User: How can a nanobody grip a surface where greasy side chains sit among charged ones, and every buried polar group needs a partner to replace water? The target is the flagellar brake protein YcgR from Thauera aminoaromatica.

Target: MAELSTPSPASPAPLDGGRGDELEKFTLRGARQILQLLQDLITHRGLITAHTGGGHSFMTAVLKVDEERGRVVLDPSPDPQANRRALAAPRLTCVTQLDGIRIQFPLVGLGEGQDKGRPALFAPLPAEMLRLQRREFYRLQVPLAHELSCLLKAEDLARKPVEVSARVIDIGAGGVAVVVPTGAAEFVIGGTLPACRLALPDGEPIELDLEVRNLNRQTQRNGTEQLRVGLRFAALPRAADTRIQRYIFKTERALNAKARGGL

Starting nanobody: DVQLVESGGGLVQAGGSLRLSCAASGFTFSSYAMYWGRQAPGKGREWVSGINWGGGSTAYASSVKGRFTISRDNAKNTLYLQMNNLKPEDTALYYCAKQDYESGEFPYWGQGTQVTVSS

Structure prediction before any mutation:
């Protein structure tokens, strides 16, 4: 397991001229968010590496969350020495993964006790949890039959305004990826495309501002060249967010039903 | 695997020039936008410049605009940064970067090349 002390504020830095404190966007501090994430770890039976300092660690798991008492219950080690080191440590640095996303959180004030007559370790709920997601949000691969599009207000090579209708290939709560023909418009990483329009099947297009996050040139099987543009939603209104999330949820359910029927 | 190897750094007097190179391998270089970043001692990483896959569009941090020029040679899988009129504030470890398409983050960085600008 990678060392836990290294992710202080330098990593990962945005290349759009941002500050060195980008870990803040991956840090959960809301009580409801923390409880939900801990519950997800319980549900998925996630194994946790708990670091006690001095290069020592042990494997544990969250057994339950006691919301009423504001504490988390951990599985003790079968090694008594590991338990003694954990109880003596000023803090326990817990590291795990959930669906490929690195989760890290501190526990302080660890104590020993029993849960339903079985030995257990207890700590107050963490004040924060770090969730290092490679994507800000899950990304749905858009079925071709849905023909989702986004009207981009961009510039051509001569810096003249151009509108490009781009096919949406994936969508998540934080953004979309689209494809455009090579040369249809010029895009700059970090650039903002104001007043674009995302067309969802269930109503009027959503007007939103997009930030260009990545660009990839692709050659299709038929020799056609296209540009894949990764776009982040800037300041997404709540109503628009709700419509996007409903689309993702509904489409995922439909795709999962077909996959199960086929297997 | 993605590999990015920077070179061309060194010690230079203020007002001088350096040209950095980044040799790329392990991916289709001509299909990706590329970036230069830097990290001064005790500071976080700072974005310096970016260039689209074809080289036709560039962007610069305000602190270097007009002094630095990013370019690329897709036939040689090489990214360049021409740095002119260097200032002591430009002293940093310079690295090139490839954005992870799926995450939008910059997890692929070279080892870096040190640039030191003396007063």

Advisor: It has to match both shape and chemistry. All structures and outcomes here are computed, not measured. Numbering is sequential along each chain, with no antibody scheme. Each mutant is compared with the working design, the best so far. Initially that is the starting nanobody, which has no reliable pose.

User: Suppose we change alanine 33 to valine in CDR1 and asparagine 52 to serine in CDR2. What happens to binding?

Advisor: Probably little: predicted binding is equally poor. Neither version docks convincingly, so there are no contacts to interpret, and the starting design stays.

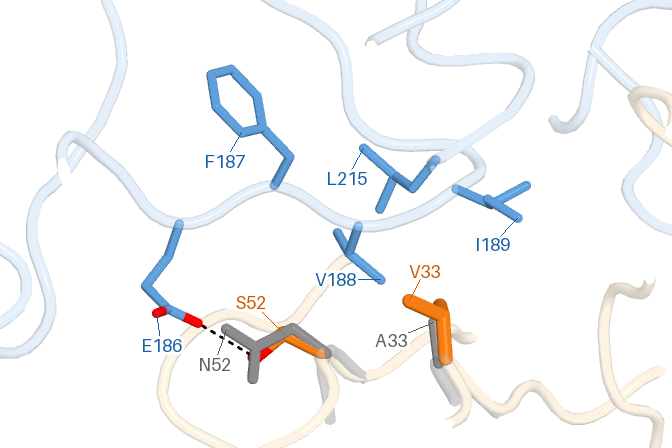
Alanine 33 to valine and asparagine 52 to serine, with old side chains gray, new ones orange, and target residues, including Glu186 and Val188, blue. Dashes in these pictures mark polar contacts in a single prediction; only those that persist from model to model count as bonds in the text.

User: Is binding diminished by serine 31 to tyrosine in CDR1, alanine 59 to phenylalanine in CDR2, and glycine 104 to arginine and glutamate 105 to phenylalanine in CDR3?

Advisor: No, it is predicted to be just as poor. The added bulk yields no dependable pose and is dropped.

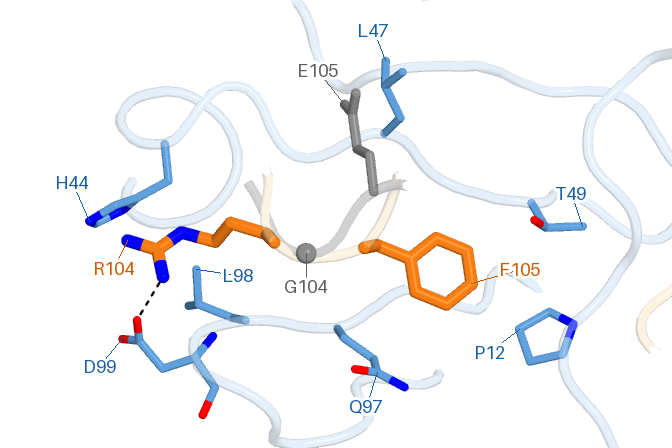
Glycine 104 to arginine and glutamate 105 to phenylalanine, with target Leu47, Thr49 and Leu98.

User: Is it favourable to combine glycine 50 to threonine, asparagine 52 to serine and tryptophan 53 to serine in CDR2 with glutamate 105 to threonine?

Advisor: Yes, predicted binding improves greatly, and this becomes the working design. A credible pose appears, with binder Thr50 against target Val188 and Ile189, hydrogen-bonding to the latter's backbone. Binder Ser53 hydrogen-bonds to target Glu186, while Ser52 and Thr105 only graze the target. Removing a large ring or a charge may let the loops settle, but no substitution can take sole credit.

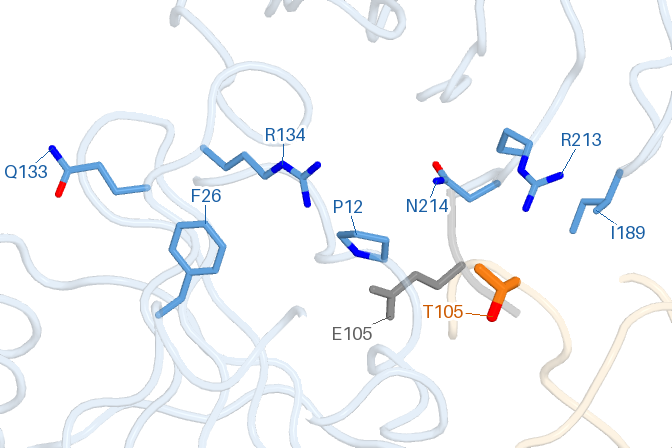
Glutamate 105 to threonine, with target Arg134, Ile189 and Asn214.

User: What if we make threonine 50 to glycine, plus aspartate 100 to threonine and serine 103 to tryptophan in CDR3?

Advisor: Predicted binding hardly changes, so the working design stays. Binder Thr50's hydrogen bond and packing go, as does the backbone bond between binder Gly104 and target Leu215. In the shifted pose, binder Tyr35 meets target Val188 and binder Ser52 bonds to target Glu186, perhaps compensating. Thr100 and Trp103 engage the target little, if at all.

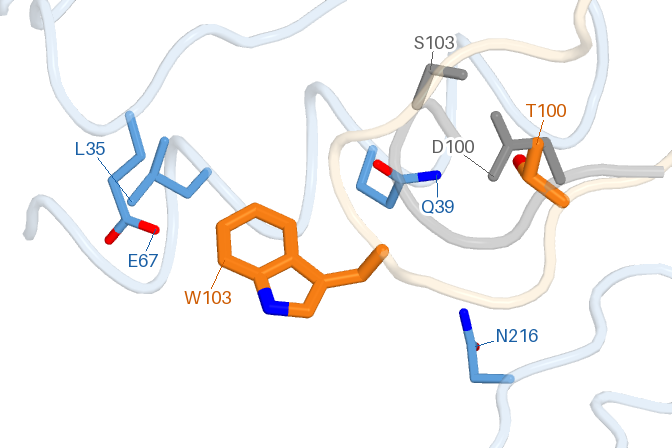
Aspartate 100 to threonine and serine 103 to tryptophan, with target Leu35, Gln39 and Asn216.

User: Does binding suffer with glutamine 99 to serine and tyrosine 101 to aspartate in CDR3?

Advisor: Yes, severely in the prediction, and both are discarded. Binder Tyr101 lies against target Leu215, Arg217 and Leu227 and pairs backbones with Arg217, whereas the mutant has no reliable pose. A small carboxylate probably cannot replace the ring on that largely nonpolar patch, though losing binder Gln99 may also matter.

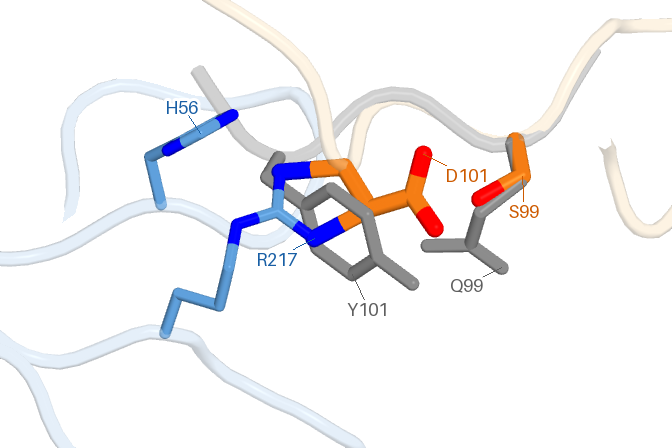
Glutamine 99 to serine and tyrosine 101 to aspartate, with target His56 and Arg217.

User: Is threonine 50 to glycine favourable alongside alanine 59 to histidine?

Advisor: Yes, modelled binding improves, and both carry forward. Binder Ala59 rests on target Gly190, while the larger His59 reaches target Val188 and Gly191. Thr50's bond is lost again, but the pose shifts, bringing binder Tyr35 onto target Val188 and letting binder Glu102's backbone bond to target Asn216. Either substitution could be responsible.

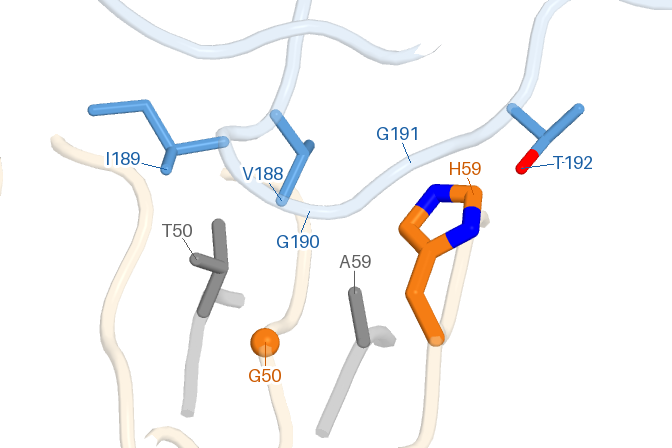
Threonine 50 to glycine and alanine 59 to histidine, with target Val188, Gly190 and Gly191.

User: Suppose we return histidine 59 to alanine, and add glutamate 102 to tyrosine and serine 103 to tryptophan in CDR3?

Advisor: Binding is expected to improve slightly, making this the working design. As the pose moves, binder Tyr102 lies against target His51 and Thr93, and binder Trp103 against target Gln104 and Leu130. Binder Ser31 and Ser52 gain hydrogen bonds to target Arg217 and Glu186, respectively. The rings plausibly bury more surface, for a small benefit.

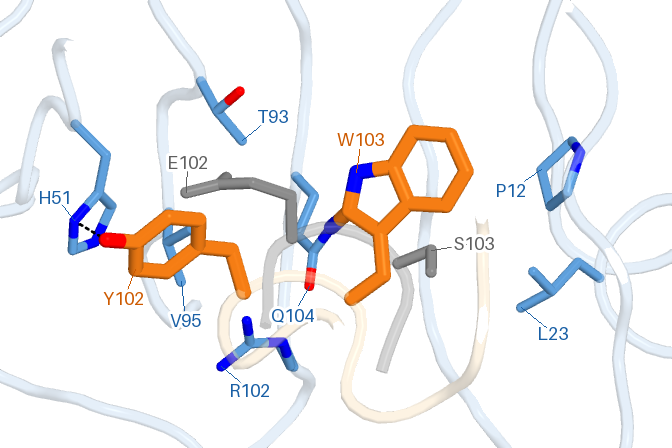
Glutamate 102 to tyrosine and serine 103 to tryptophan, with target His51, Thr93 and Gln104.

User: Is binding diminished by serine 31 to tryptophan?

Advisor: Yes, predicted binding falls sharply, so serine stays. Trp31 retains the backbone bond to target Arg217, but the binder shifts. Its Tyr101 loses the backbone pairing with Arg217, and its Phe106 leaves target Leu15 and Ile189. The bulky indole seems to unseat CDR3, and new bonds from binder Tyr32 to target Gly54 and Gly55 do not make up for it.

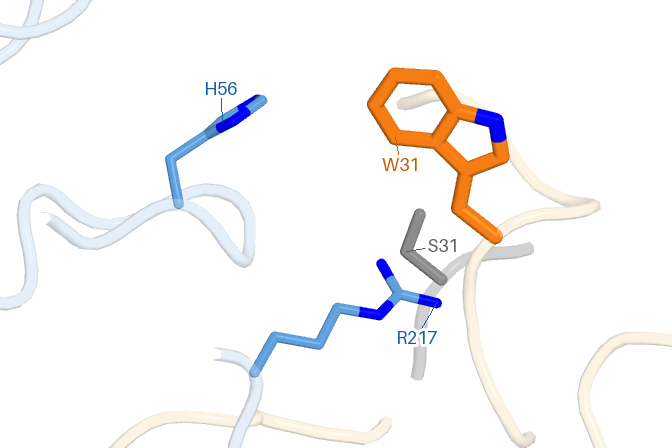
Serine 31 to tryptophan, with target His56 and Arg217.

User: Would tyrosine 102 to glutamate with threonine 105 to glutamine be favourable?

Advisor: It is predicted to be neutral, and neither is kept. The ring's packing disappears, while binder Glu102 bonds through its backbone to target Asn216 and binder Gln105 bonds to target Arg134. Gains and losses may cancel.

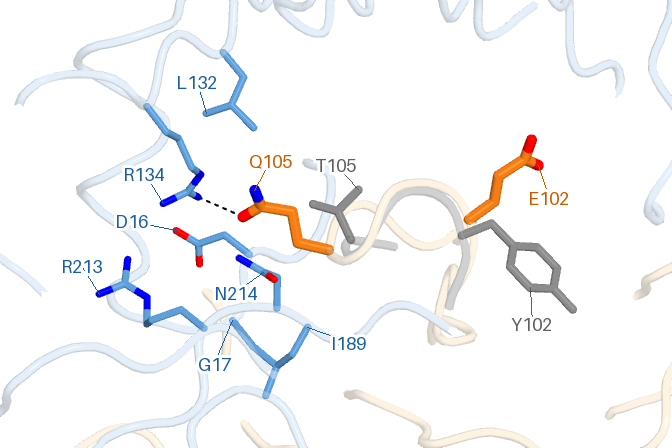
Tyrosine 102 to glutamate and threonine 105 to glutamine, with target Leu132 and Arg134.

User: What happens with tyrosine 102 to leucine alone?

Advisor: Little change in binding is expected, and tyrosine remains. Leucine still contacts target His51 and swaps target Thr93 for Val95, while binder Trp109 leaves target Ala13. Apparently this position does not require an aromatic ring.

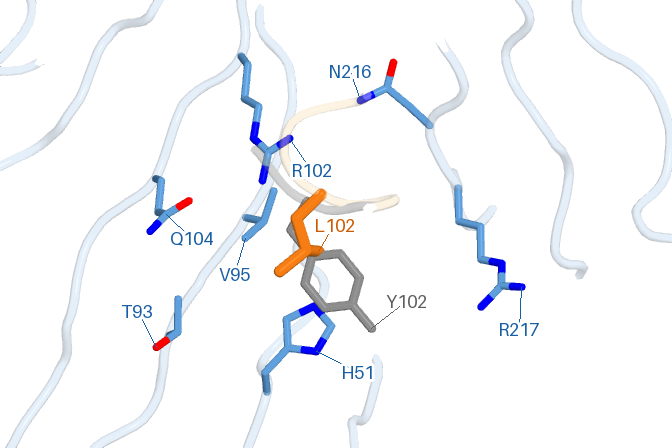
Tyrosine 102 to leucine, with target His51, Thr93 and Val95.

User: Do aspartate 100 to glutamate and tyrosine 102 to proline weaken binding?

Advisor: Yes, predicted binding is far worse, with no trustworthy pose, so both are dropped. Binder Tyr102 makes backbone hydrogen bonds to target Arg102 and Gln104. Proline lacks an amide hydrogen and restricts the backbone, so it may distort the loop. Binder Asp100 only brushes target Leu215, but lengthening it could contribute too.

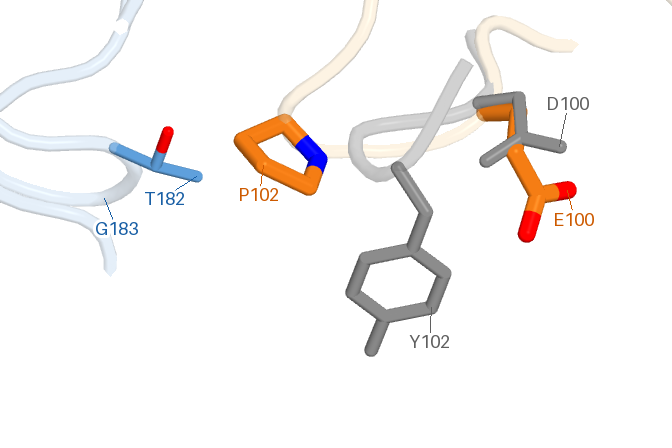
Aspartate 100 to glutamate and tyrosine 102 to proline, with target Thr182 and Gly183.

User: Are proline 107 to glutamine and tyrosine 108 to isoleucine, at the end of CDR3, favourable?

Advisor: Yes, computed binding improves, and both join the working design. The contacts do not explain why. Binder Pro107's packing against target Pro12 is lost, and the new residues only skim target Pro9, Ala10 and Ser11. The pose shifts, so the loop may sit more comfortably.

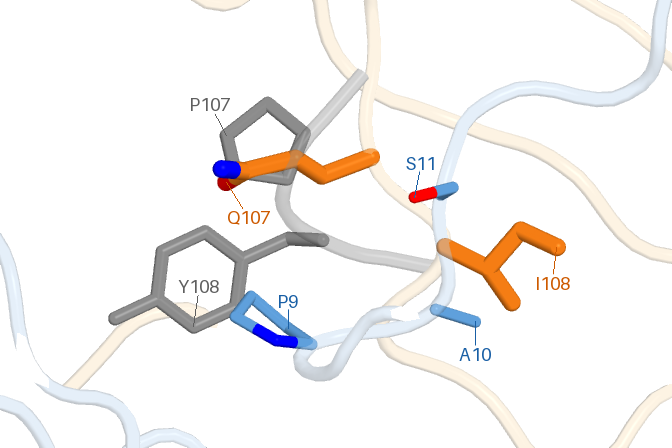
Proline 107 to glutamine and tyrosine 108 to isoleucine, with target Pro9, Ala10 and Ser11.

User: Suppose threonine 105 to tyrosine is introduced. How does binding respond?

Advisor: It is predicted to weaken, so threonine stays. Where threonine makes only glancing contact, tyrosine lies against target Leu23, Leu130, Leu132 and Asn214 and bonds to target Arg134. But the binder moves, and its Gly55, Gly56 and Ser57 lose hold of target Glu186. The local gain seems to cost more in CDR2.

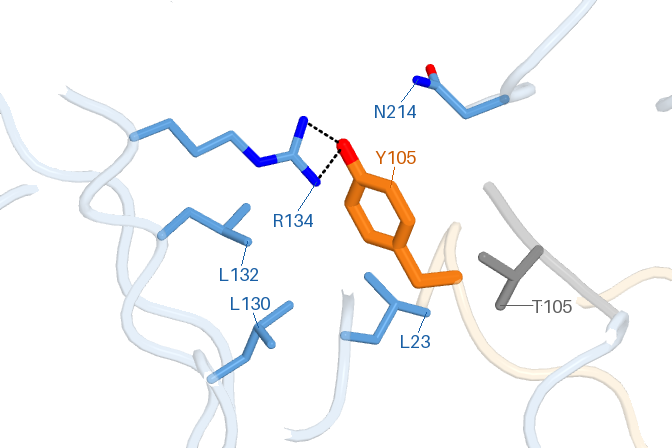
Threonine 105 to tyrosine, with target Leu23, Leu130, Leu132 and Arg134.

User: Is binding diminished by tyrosine 102 to glutamate, glutamine 107 to aspartate and isoleucine 108 to serine?

Advisor: Yes, modelled binding declines, and none is kept. Binder Glu102 bonds to target Ser57 and binder Asp107 meets target Gly54, but binder Trp103 leaves target Val95, and Ser108 finds no steady partner. Lost packing and the cost of stripping water from carboxylates may outweigh the new contacts.

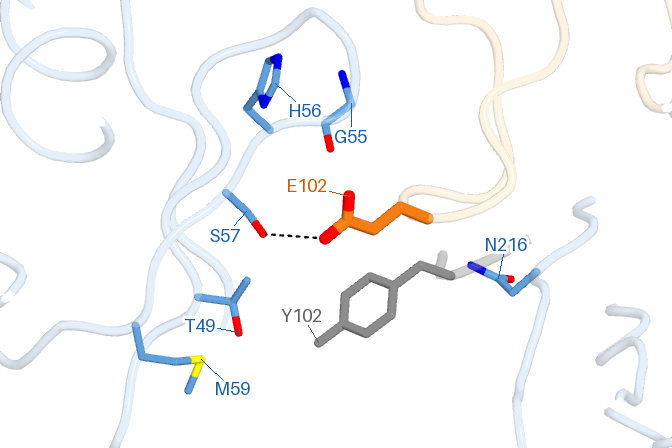
Tyrosine 102 to glutamate, with target Ser57 and Asn216.

User: Which design is best overall?

Advisor: The one that differs from the start by Ser52, Ser53, Tyr102, Trp103, Thr105, Gln107 and Ile108. Its predicted binding is far better, and its interface is confidently modelled.

Final design: DVQLVESGGGLVQAGGSLRLSCAASGFTFSSYAMYWGRQAPGKGREWVSGISSGGGSTAYASSVKGRFTISRDNAKNTLYLQMNNLKPEDTALYYCAKQDYYWGTFQIWGQGTQVTVSS

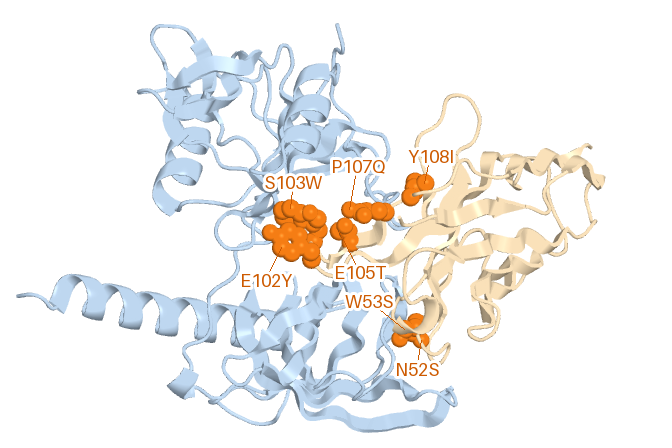
The final complex, with target pale blue, binder pale orange, and side chains that differ from the start as orange spheres.

User: What does this target want from a binder?

Advisor: The predictions favour a CDR3 that pairs backbones with target Leu215 and Arg217 through binder Gly104 and Tyr101, with the latter's ring also covering target Leu227. Binder aromatics Tyr35, Trp47 and Phe106 cover target Val188 to Gly190, and binder Trp103 meets target Val95. Small serines and glycines in CDR2 surround target Glu186, offering hydroxyl and backbone hydrogen bonds.

In the binder, they also favour small polar residues at 31 and 105, and glutamine with isoleucine at 107 and 108, while 102 tolerates leucine. They disfavour tryptophan at 31 and tyrosine at 105, which add contacts but displace others. Aspartate at 101 and proline at 102 also look worth avoiding, although each appears only alongside another substitution.